# Side-chain changes in an antibody Fv against a clostridial DUF559 protein

The target is a DUF559 domain-containing protein from Clostridia, and the sequence used may represent a single domain of it.

Target sequence: MDEKKQYIHNKQLVSYAKKLRSQMTDEERKLWYCYLKEYPVRFIRQKVLFKYIADFYCPKAKLVIELDGSQHYEEKEMEYDKERTAFLNSKGIMVLRFTNSSIHNEFRNVCEYIEQTVNKRMENISYKAE

Starting Fv: VH: QVQLVQSGAEVKKPGSSVKVSCKASGGIFSEYIIHWVRQAPGQGLEWMGEIIGMYAETDYNQRFKGRVTITADESTSTAYMELSSLRSEDTAVYYCARTLHDSPYGAFDIWGQGTLVTVSS VL: DIVMTQTPLSLSVTPGQPASISCRSSQSERQPNFKQEVHWYLQKPGQSPQLLIYETSNRASGVPDRFSGSGSGTDFTLKISRVEAEDVGVYYCMQMFGNRFTFGQGTKLEIK

A model of the two together, with the target as the first chain:
């Protein structure tokens, strides 16, 4: 079974992702409705990727965007994020992380950084149509 | 060999509603984004909206503002498009088409056969 | 609010001759680092549309190499190097912008 189809078969994570879509944080809602939803290259919310659920995912750029709370300071939580990022990186997926504070206070800079990252990723990725 | 098979032609009166079905076979429905496209007689194609099969998340063309509702039933691999408050100018062939959920491209690679909806008094 | 404008709207071609169809997007280049893309569809008489070219220049499976696509910015072109009888139908360009999709008006190709 090719890797792409395995993304979709985790039905427990799909059910949880549906719940998360209805319960997005204010910061997730702001980034989605003010920027990513209308972005020229498609993003998907609460995307199931292997054993993880990404806040936002751009298939064309193989780019995950994650929003972390200001309380993301415990060692255990940082280690989980490191493992998650390493795993996704091993699958060719880049991960960008922004704090909720940056969404509130530096939103324009966040959007510009996302744009620059997407453009750079698309220049460097070869992808075959299915 | 993925196929999208739509329900049969319908004749409707102005002011009523129509619900067209689009059943997917030969693949995994949860991987699909199902689009609805209509074509009035002698005219071009018009995108109406979409549903992501895995999440049942929809997005609509604002031209149909509140008249179109797209739903899906994963257990039967079927998407539905309902158009309400029908008018004579809604007479058209209605197509469903798919894009794979993880595809980097937004191309519609598989199309249904189309469903003629005629709105007349 | 995106409009895709095709020219010409109708084309009559002698078999074996080339044909060219243009598609212009009303979407300005607000993000100059993004390469905008279009897809092309052919609707043969009495049939559903079928994908011909995706991402501006890539032929879909089974599409003959006499079909080619090109373009950049807001201007895109579909070319047929030698028109054959089976190429008759209506050609549509489509642009995706985020979760929005817009078709051109269509170009009817006929054999004369």
């Amino acid at each position: 079974m090719d890797e792409k189809k395995q993304y979709i078969h985790n039905k427990q994570l799909v059910s949880y992702a549906k719940k998360l879509r209805s319960q997005m944080t204010d910061e997730e809602r702001k980034l989605w409705y003010c920027y990513l939803k209308e972005y020229p290259v498609r993003f998907i919310r609460q995307k199931v990727l292997f054993k993880y659920i990404a806040d936002f995912y751009c298939p064309k750029a193989k780019l995950v965007i994650e929003l972390d709370g200001s309380q993301h300071y415990e060692e255990k939580e940082m280690e989980y994020d490191k493992e998650r990022t390493a795993f996704l990186n091993s699958k060719g997926i880049m991960v960008l992380r922004f704090t909720n504070s940056s969404i509130h206070n530096e939103f324009r800079n966040v959007c510009e950084y996302i744009e620059q990252t997407v453009n750079k990723r698309m220049e460097n990725i070869s992808y075959k149509a299915e | 060999q993925v196929q999208l098979v739509q329900s049969g032609a319908e004749v409707k009166k102005p002011g009523s509603s129509v619900k067209v079905s689009c059943k997917a076979s030969g693949g995994i429905f949860s991987e699909y984004i199902i689009h609805w496209v209509r074509q009035a007689p002698g005219q071009g194609l018009e995108w109406m909206g979409e549903i992501i099969g895995m999440y049942a998340e929809t997005d609509y063309n604002q031209r149909f503002k509140g008249r179109v509702t797209i739903t899906a039933d994963e257990s039967t691999s079927t998407a539905y498009m309902e158009l309400s408050s029908l008018r004579s100018e809604d007479t058209a062939v209605y197509y469903c088409a798919r894009t794979l959920h993880d595809s980097p491209y937004g191309a519609f690679d598989i199309w249904g056969q189309g469903t003629l909806v005629t709105v007349s008094s | 609010d995106i409009v895709m404008t095709q020219t010409p709207l109708s084309l009559s071609v002698t078999p074996g001759q080339p044909a060219s169809i243009s598609c212009r997007s009303s979407q300005s280049e607000r993000q100059p680092n993004f390469k905008q893309e279009v897809h092309w569809y052919l609707q043969k008489p009495g049939q559903s549309p079928q994908l011909l070219i995706y991402e501006t220049s890539n032929r879909a499976s089974g599409v003959p190499d006499r079909f080619s696509g090109s373009g950049s910015g807001t201007d895109f072109t579909l070319k047929i190097s030698r028109v054959e009888a089976e190429d008759v139908g209506v050609y549509y360009c489509m642009q995706m912008f985020g979760n929005r999709f817009t078709f051109g008006q269509g170009t009817k190709l006929e054999i004369k």

The site centers on the target stretch from Cys34 to Val48, which mixes nonpolar residues (Tyr39, Pro40, Val41, Ile44) with charged ones (Glu38, Arg42, Lys47). A helix carrying Val14, Ala17 and Arg21 also contributes.

Binder residues are marked HC (heavy chain) or LC (light chain), and unmarked residues belong to the target. Numbering is sequential along each chain. All structures are predicted, and the binding outcomes are computed from them, not measured.

## 1. HC Met54Glu and HC Leu100Pro

HC Met54 in CDR-H2 rests against Ile8 and Val14, while HC Leu100 in CDR-H3 has no consistent target contact. With both changed, predicted binding is reduced, and the starting Fv remains the working design. The modelled complex is too uncertain to assign contacts. Proline may distort CDR-H3, although this variant does not separate the two changes.

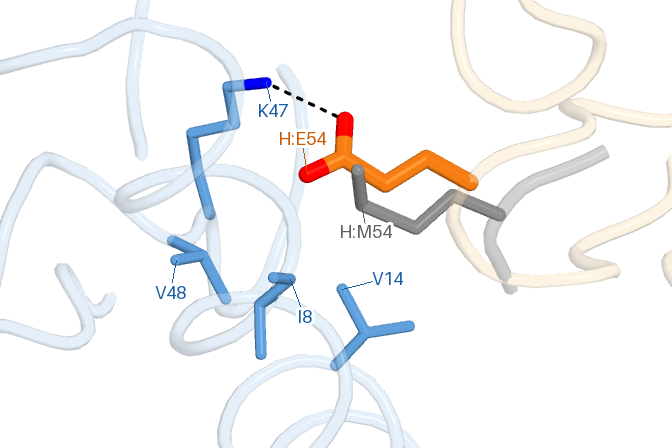
HC Met54Glu is shown with Ile8, Val14, Lys47 and Val48, with the old side chain gray, the new one orange and target residues blue. Throughout, dashed lines are the polar contacts of just the one model drawn; the discussion ignores those that don't recur across predictions.

## 2. LC Gln31Phe

LC Gln31 in CDR-L1 lies against Pro40 and Glu115. Phenylalanine gives a predicted gain and enters the working design. The ring contacts Tyr35, Tyr39 and Pro40, a patch that probably suits an aromatic group better than a polar amide. Neighboring LC Arg30 also gains a salt bridge to Glu38 and a hydrogen bond to the Cys34 backbone.

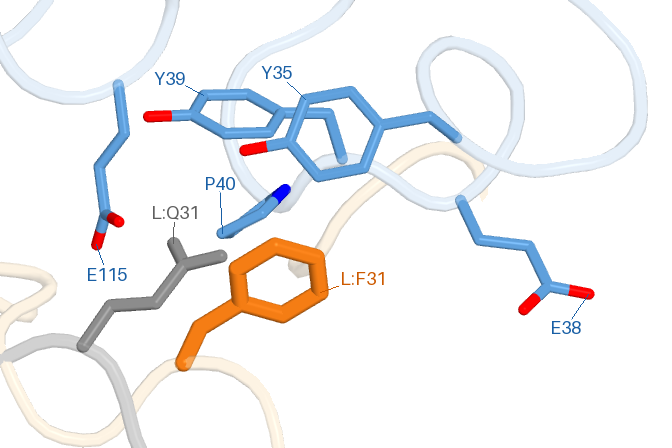
LC Gln31Phe is shown with Tyr35, Tyr39, Pro40 and Glu115.

## 3. HC Pro104Tyr and LC Phe31Leu

HC Pro104 in CDR-H3 contacts Lys60, and LC Phe31 covers Tyr35, Tyr39 and Pro40. The pair causes a large predicted loss and is set aside. The Fv cannot be placed reliably on the target. Removing the aromatic ring, replacing a loop-stiffening proline with a bulky residue, or both could be responsible.

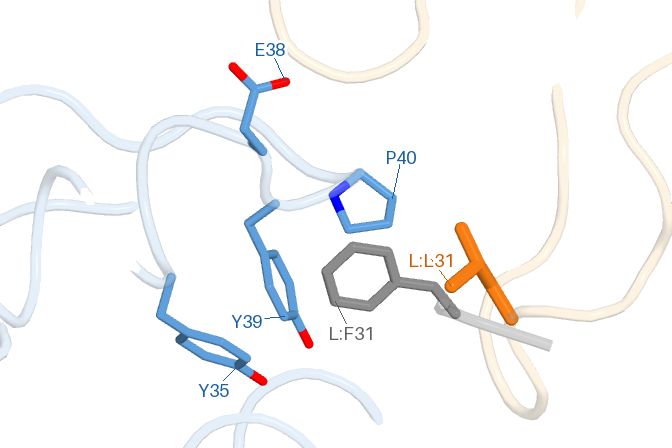
LC Phe31Leu is shown with Tyr35, Glu38, Tyr39 and Pro40.

## 4. HC His101Ile and LC Met96Phe

HC His101 in CDR-H3 contacts Ile44 and Lys47, hydrogen bonding to the latter. LC Met96 in CDR-L3 only grazes Pro40 and Arg42. Predicted affinity increases greatly, and both changes are kept.

HC Ile101 retains both neighbors without the hydrogen bond, and LC Phe96 lies against Pro40, Val41 and Arg42. LC Phe34 now reaches Met122, while LC Gly98 loses its backbone hydrogen bond to Pro40. Better nonpolar packing is a plausible cause, but neither change can be credited alone.

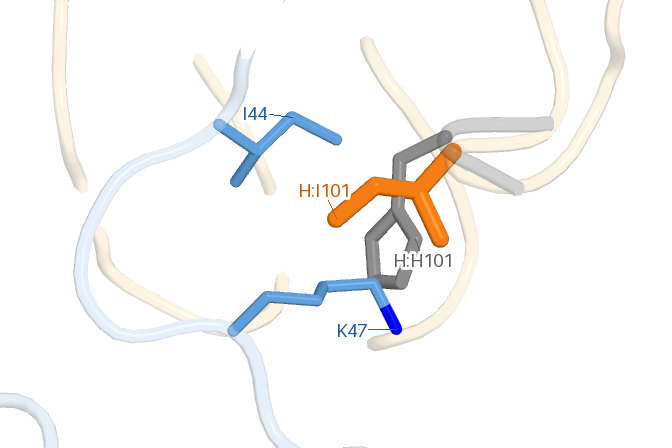
HC His101Ile is shown with Ile44 and Lys47.

## 5. HC Ala56Gly

HC Ala56 in CDR-H2 makes no persistent contact with the target. Predicted binding is unchanged, so alanine stays. Glycine makes none either, suggesting that the methyl group matters little to the interface.

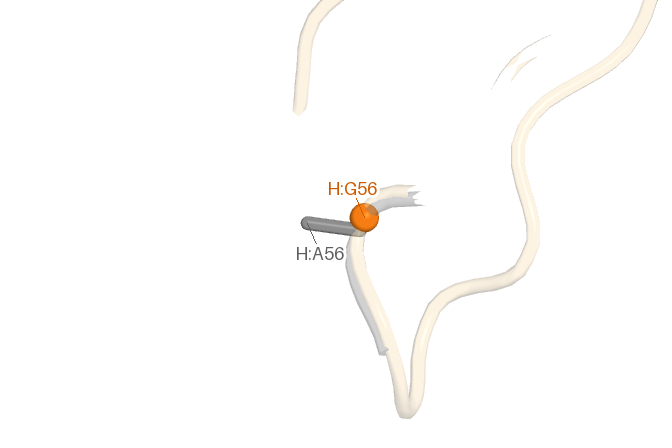
HC Ala56Gly is shown, with no target residue near enough to draw.

## 6. HC Gly53Val and HC Gly106Glu

Neither HC Gly53 in CDR-H2 nor HC Gly106 in CDR-H3 consistently touches the target. Predicted binding is improved, and both changes join the working design.

HC Glu106 forms a salt bridge with Arg42, while HC Val53 finds no regular partner. HC Tyr55 gains contact with Val14, and LC Gly98 regains its bond to Pro40. In exchange, HC Tyr55 loses a hydrogen bond to the Gln46 backbone, HC Asp59 its salt bridge to Lys37, and LC Phe96 its contact with Pro40. A polar partner for Arg42 may explain the gain, though valine could also help by shaping CDR-H2.

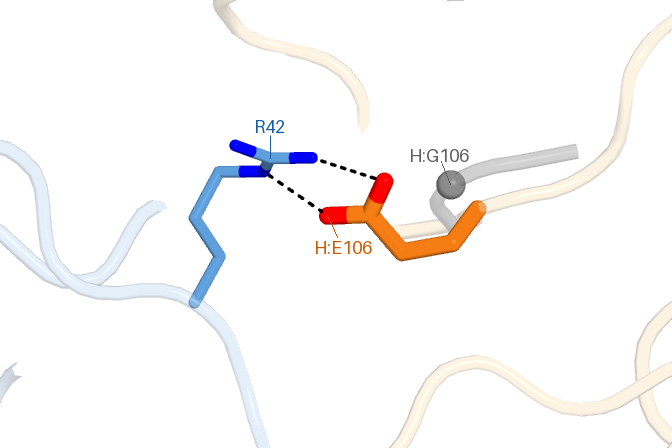
HC Gly106Glu is shown with Arg42.

## 7. HC Met54Glu and LC Phe101Tyr

HC Met54 now contacts Val14, and LC Phe101 in CDR-L3 just brushes Arg42. Predicted affinity holds about level, and neither change is kept. HC Glu54 still meets Val14, LC Tyr101 hydrogen bonds to Arg42, and HC Tyr55 adds packing against Val48. The new bond may only repay the cost of removing water from the polar groups.

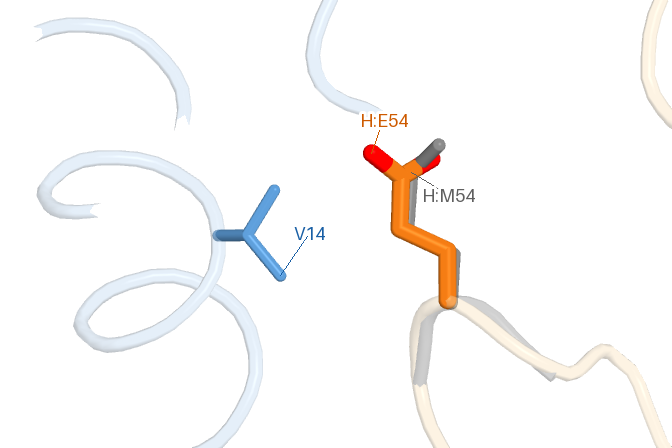
HC Met54Glu is shown with Val14.

## 8. HC Tyr55Trp and LC Phe101Arg

HC Tyr55 in CDR-H2 sits among Val14, Ala17, Arg21, Ile44 and Lys47 and hydrogen bonds to the Val48 backbone. LC Phe101 lightly touches Arg42. Predicted binding is sharply reduced, and the working design stands.

HC Trp55 contacts Lys18, Arg21 and Ile44 without the Val48 bond, and LC Arg101 puts positive charge beside Arg42. HC Ile101 loses Lys47, and LC Phe96 loses Val41 and Arg42. New HC contacts with Lys18 and Tyr127 do not compensate. Both an oversized ring and charge repulsion could contribute.

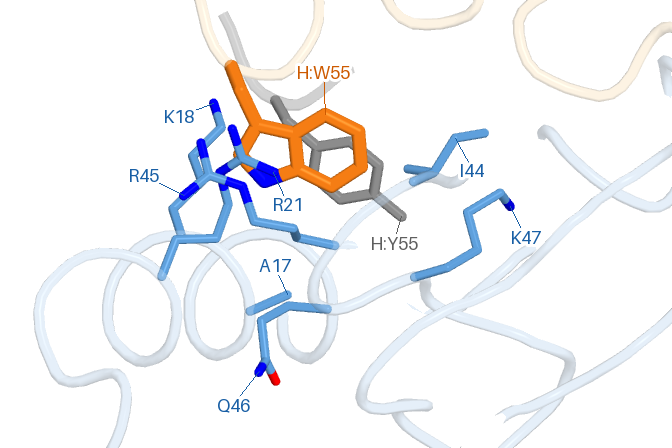
HC Tyr55Trp is shown with Ala17, Lys18, Arg21, Ile44 and Lys47.

## 9. HC Tyr55Glu

HC Tyr55 spans the gap from the Val14 helix to Ile44, Lys47 and Val48. Glutamate here is expected to hurt binding and is not adopted. It engages only Arg21, through packing and a backbone hydrogen bond, while HC Asp59 regains Lys37. Even near basic residues, a carboxylate apparently cannot replace the broad packing of tyrosine and its bond to Val48.

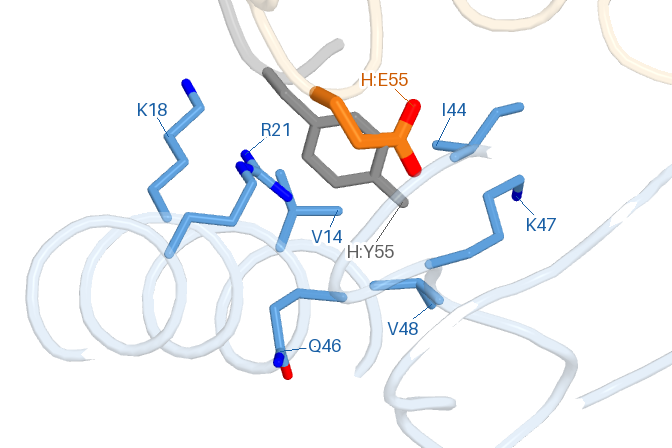
HC Tyr55Glu is shown with Val14, Arg21, Ile44, Lys47 and Val48.

## 10. LC Phe34Tyr

LC Phe34 in CDR-L1 contacts Pro40, Val41 and Met122. There is no clear predicted gain or loss, so phenylalanine remains. Tyrosine keeps Pro40 and Val41 but not Met122, and HC Pro104 and HC Tyr105 pick up Tyr127. The ring common to both residues probably supplies the useful packing.

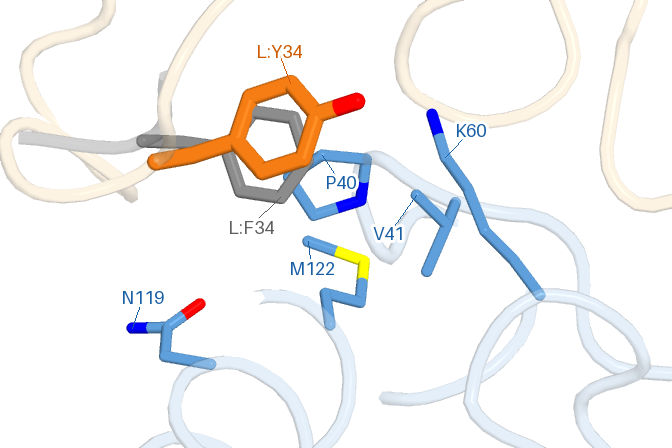
LC Phe34Tyr is shown with Pro40, Val41, Asn119 and Met122.

## 11. HC Ile101Leu

HC Ile101 rests on Ile44 and Lys47. Leucine leaves predicted binding essentially unchanged and is not carried forward. It contacts the same residues, suggesting that this surface accepts either branching pattern.

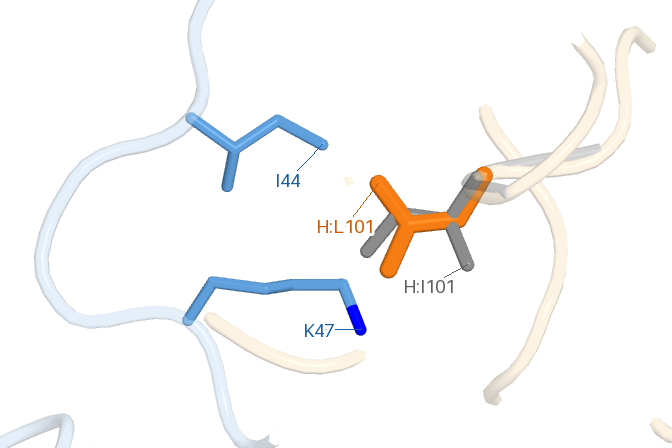
HC Ile101Leu is shown with Ile44 and Lys47.

## 12. HC Glu106Gln and LC Gly98Ala

HC Glu106 pairs with Arg42, and LC Gly98 in CDR-L3 bonds backbone to backbone with Pro40. Predicted affinity is about the same, and the working design is retained.

HC Gln106 lies against Arg42 and hydrogen bonds to it, while LC Ala98 preserves the backbone bond. HC Asp59 regains Lys37, and HC Tyr55 loses Ala17. A neutral polar partner for Arg42 appears sufficient in this combination.

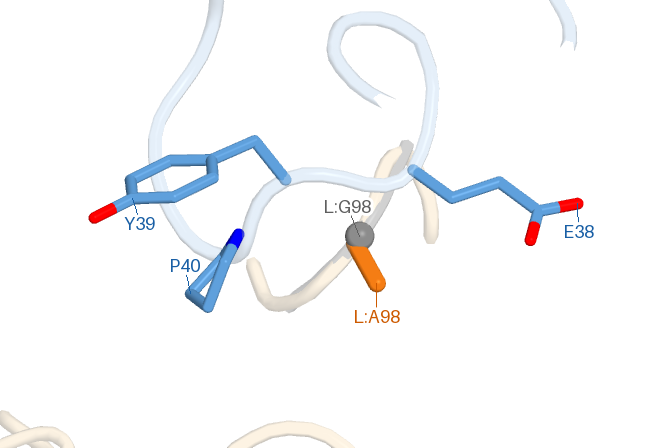
LC Gly98Ala is shown with Glu38, Tyr39 and Pro40.

## 13. LC Phe34Ile and LC Phe96Lys

LC Phe34 touches Pro40, Val41 and Met122, and LC Phe96 touches Val41 and Arg42. Together the changes are expected neither to help nor to hurt, and both rings stay.

LC Ile34 contacts Tyr39 and Pro40, while LC Lys96 lies along Arg42 and hydrogen bonds to the Pro40 backbone. LC Gly98 loses its own bond there, but HC Asp59 pairs with Lys37 and LC Phe31 reaches Glu38. These exchanges may roughly cancel.

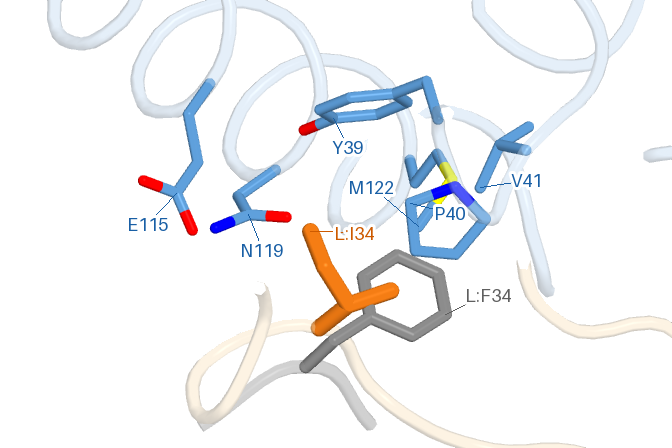
LC Phe34Ile is shown with Tyr39, Pro40, Val41 and Met122.

## 14. HC Met54Glu and HC Ile101Leu

HC Met54 contacts Val14, and HC Ile101 contacts Ile44 and Lys47. Predicted binding is effectively unchanged, and neither change is adopted. Both replacements keep those partners, and HC Tyr55 adds packing against Val48. The repeated tolerance of HC Glu54 points to HC Pro100 as the likelier problem in variant 1, although the background differs.

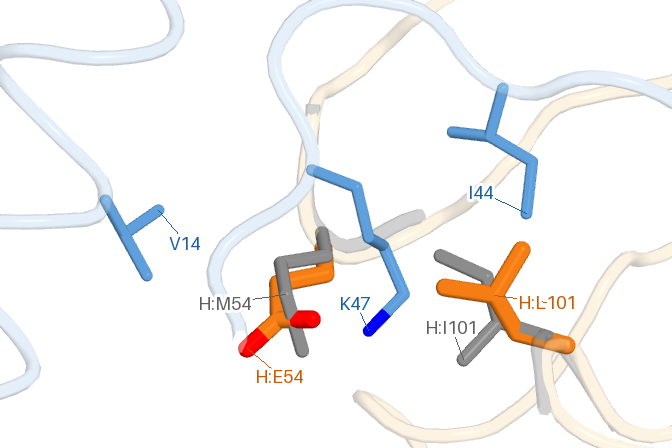
HC Ile101Leu and HC Met54Glu are shown with Val14, Ile44 and Lys47.

## 15. LC Glu55Ala

LC Glu55 in CDR-L2 forms a salt bridge with Lys60. With alanine, predicted affinity stays about level, so glutamate is retained. LC Ala55 has no stable contact, but HC Pro104 gains a backbone hydrogen bond to Lys60 and touches Tyr127, and HC Tyr105 bonds to the Lys128 backbone. The salt bridge may be worth little, or these contacts may offset its loss.

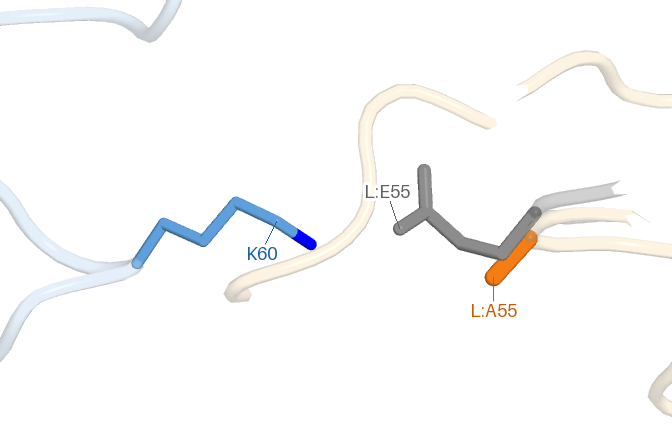
LC Glu55Ala is shown with Lys60.

## Final design and interface preferences

Variant 6 is the best design overall, with predicted binding greatly improved over the start. It carries HC Gly53Val, HC His101Ile, HC Gly106Glu, LC Gln31Phe and LC Met96Phe.

Final Fv: VH: QVQLVQSGAEVKKPGSSVKVSCKASGGIFSEYIIHWVRQAPGQGLEWMGEIIVMYAETDYNQRFKGRVTITADESTSTAYMELSSLRSEDTAVYYCARTLIDSPYEAFDIWGQGTLVTVSS VL: DIVMTQTPLSLSVTPGQPASISCRSSQSERFPNFKQEVHWYLQKPGQSPQLLIYETSNRASGVPDRFSGSGSGTDFTLKISRVEAEDVGVYYCMQFFGNRFTFGQGTKLEIK

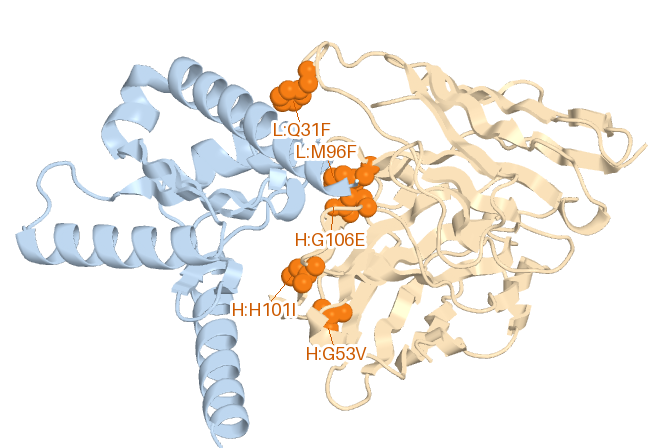
The final complex is shown with the target pale blue, the binder pale orange and side chains that differ from the start as orange spheres.

The predictions most clearly favor two aromatic residues, each supported by a single change: phenylalanine at LC 31 against Tyr35, Tyr39 and Pro40, and tyrosine at HC 55 between the Val14 helix and Val48. Paired changes also support an aliphatic residue at HC 101 against Ile44 and Lys47, a side chain at LC 96 that packs along Arg42, and glutamate or glutamine at HC 106 to bond with that arginine.

Complementary charges surround these contacts in the confidently modelled final interface, although the following were not varied: HC Glu50 pairs with Arg42, HC Glu57 with Arg21 and Arg45, HC Asp102 with Lys47, and LC Arg30 with Glu38. HC 54, HC 56, LC 34 and LC 55 appear more tolerant.

The predictions argue against replacing HC Tyr55 with glutamate. Less certainly, because each was tried only in a pair, they disfavor tryptophan at HC 55, leucine at LC 31, arginine at LC 101 beside Arg42, and adding proline at HC 100 or exchanging it for tyrosine at HC 104.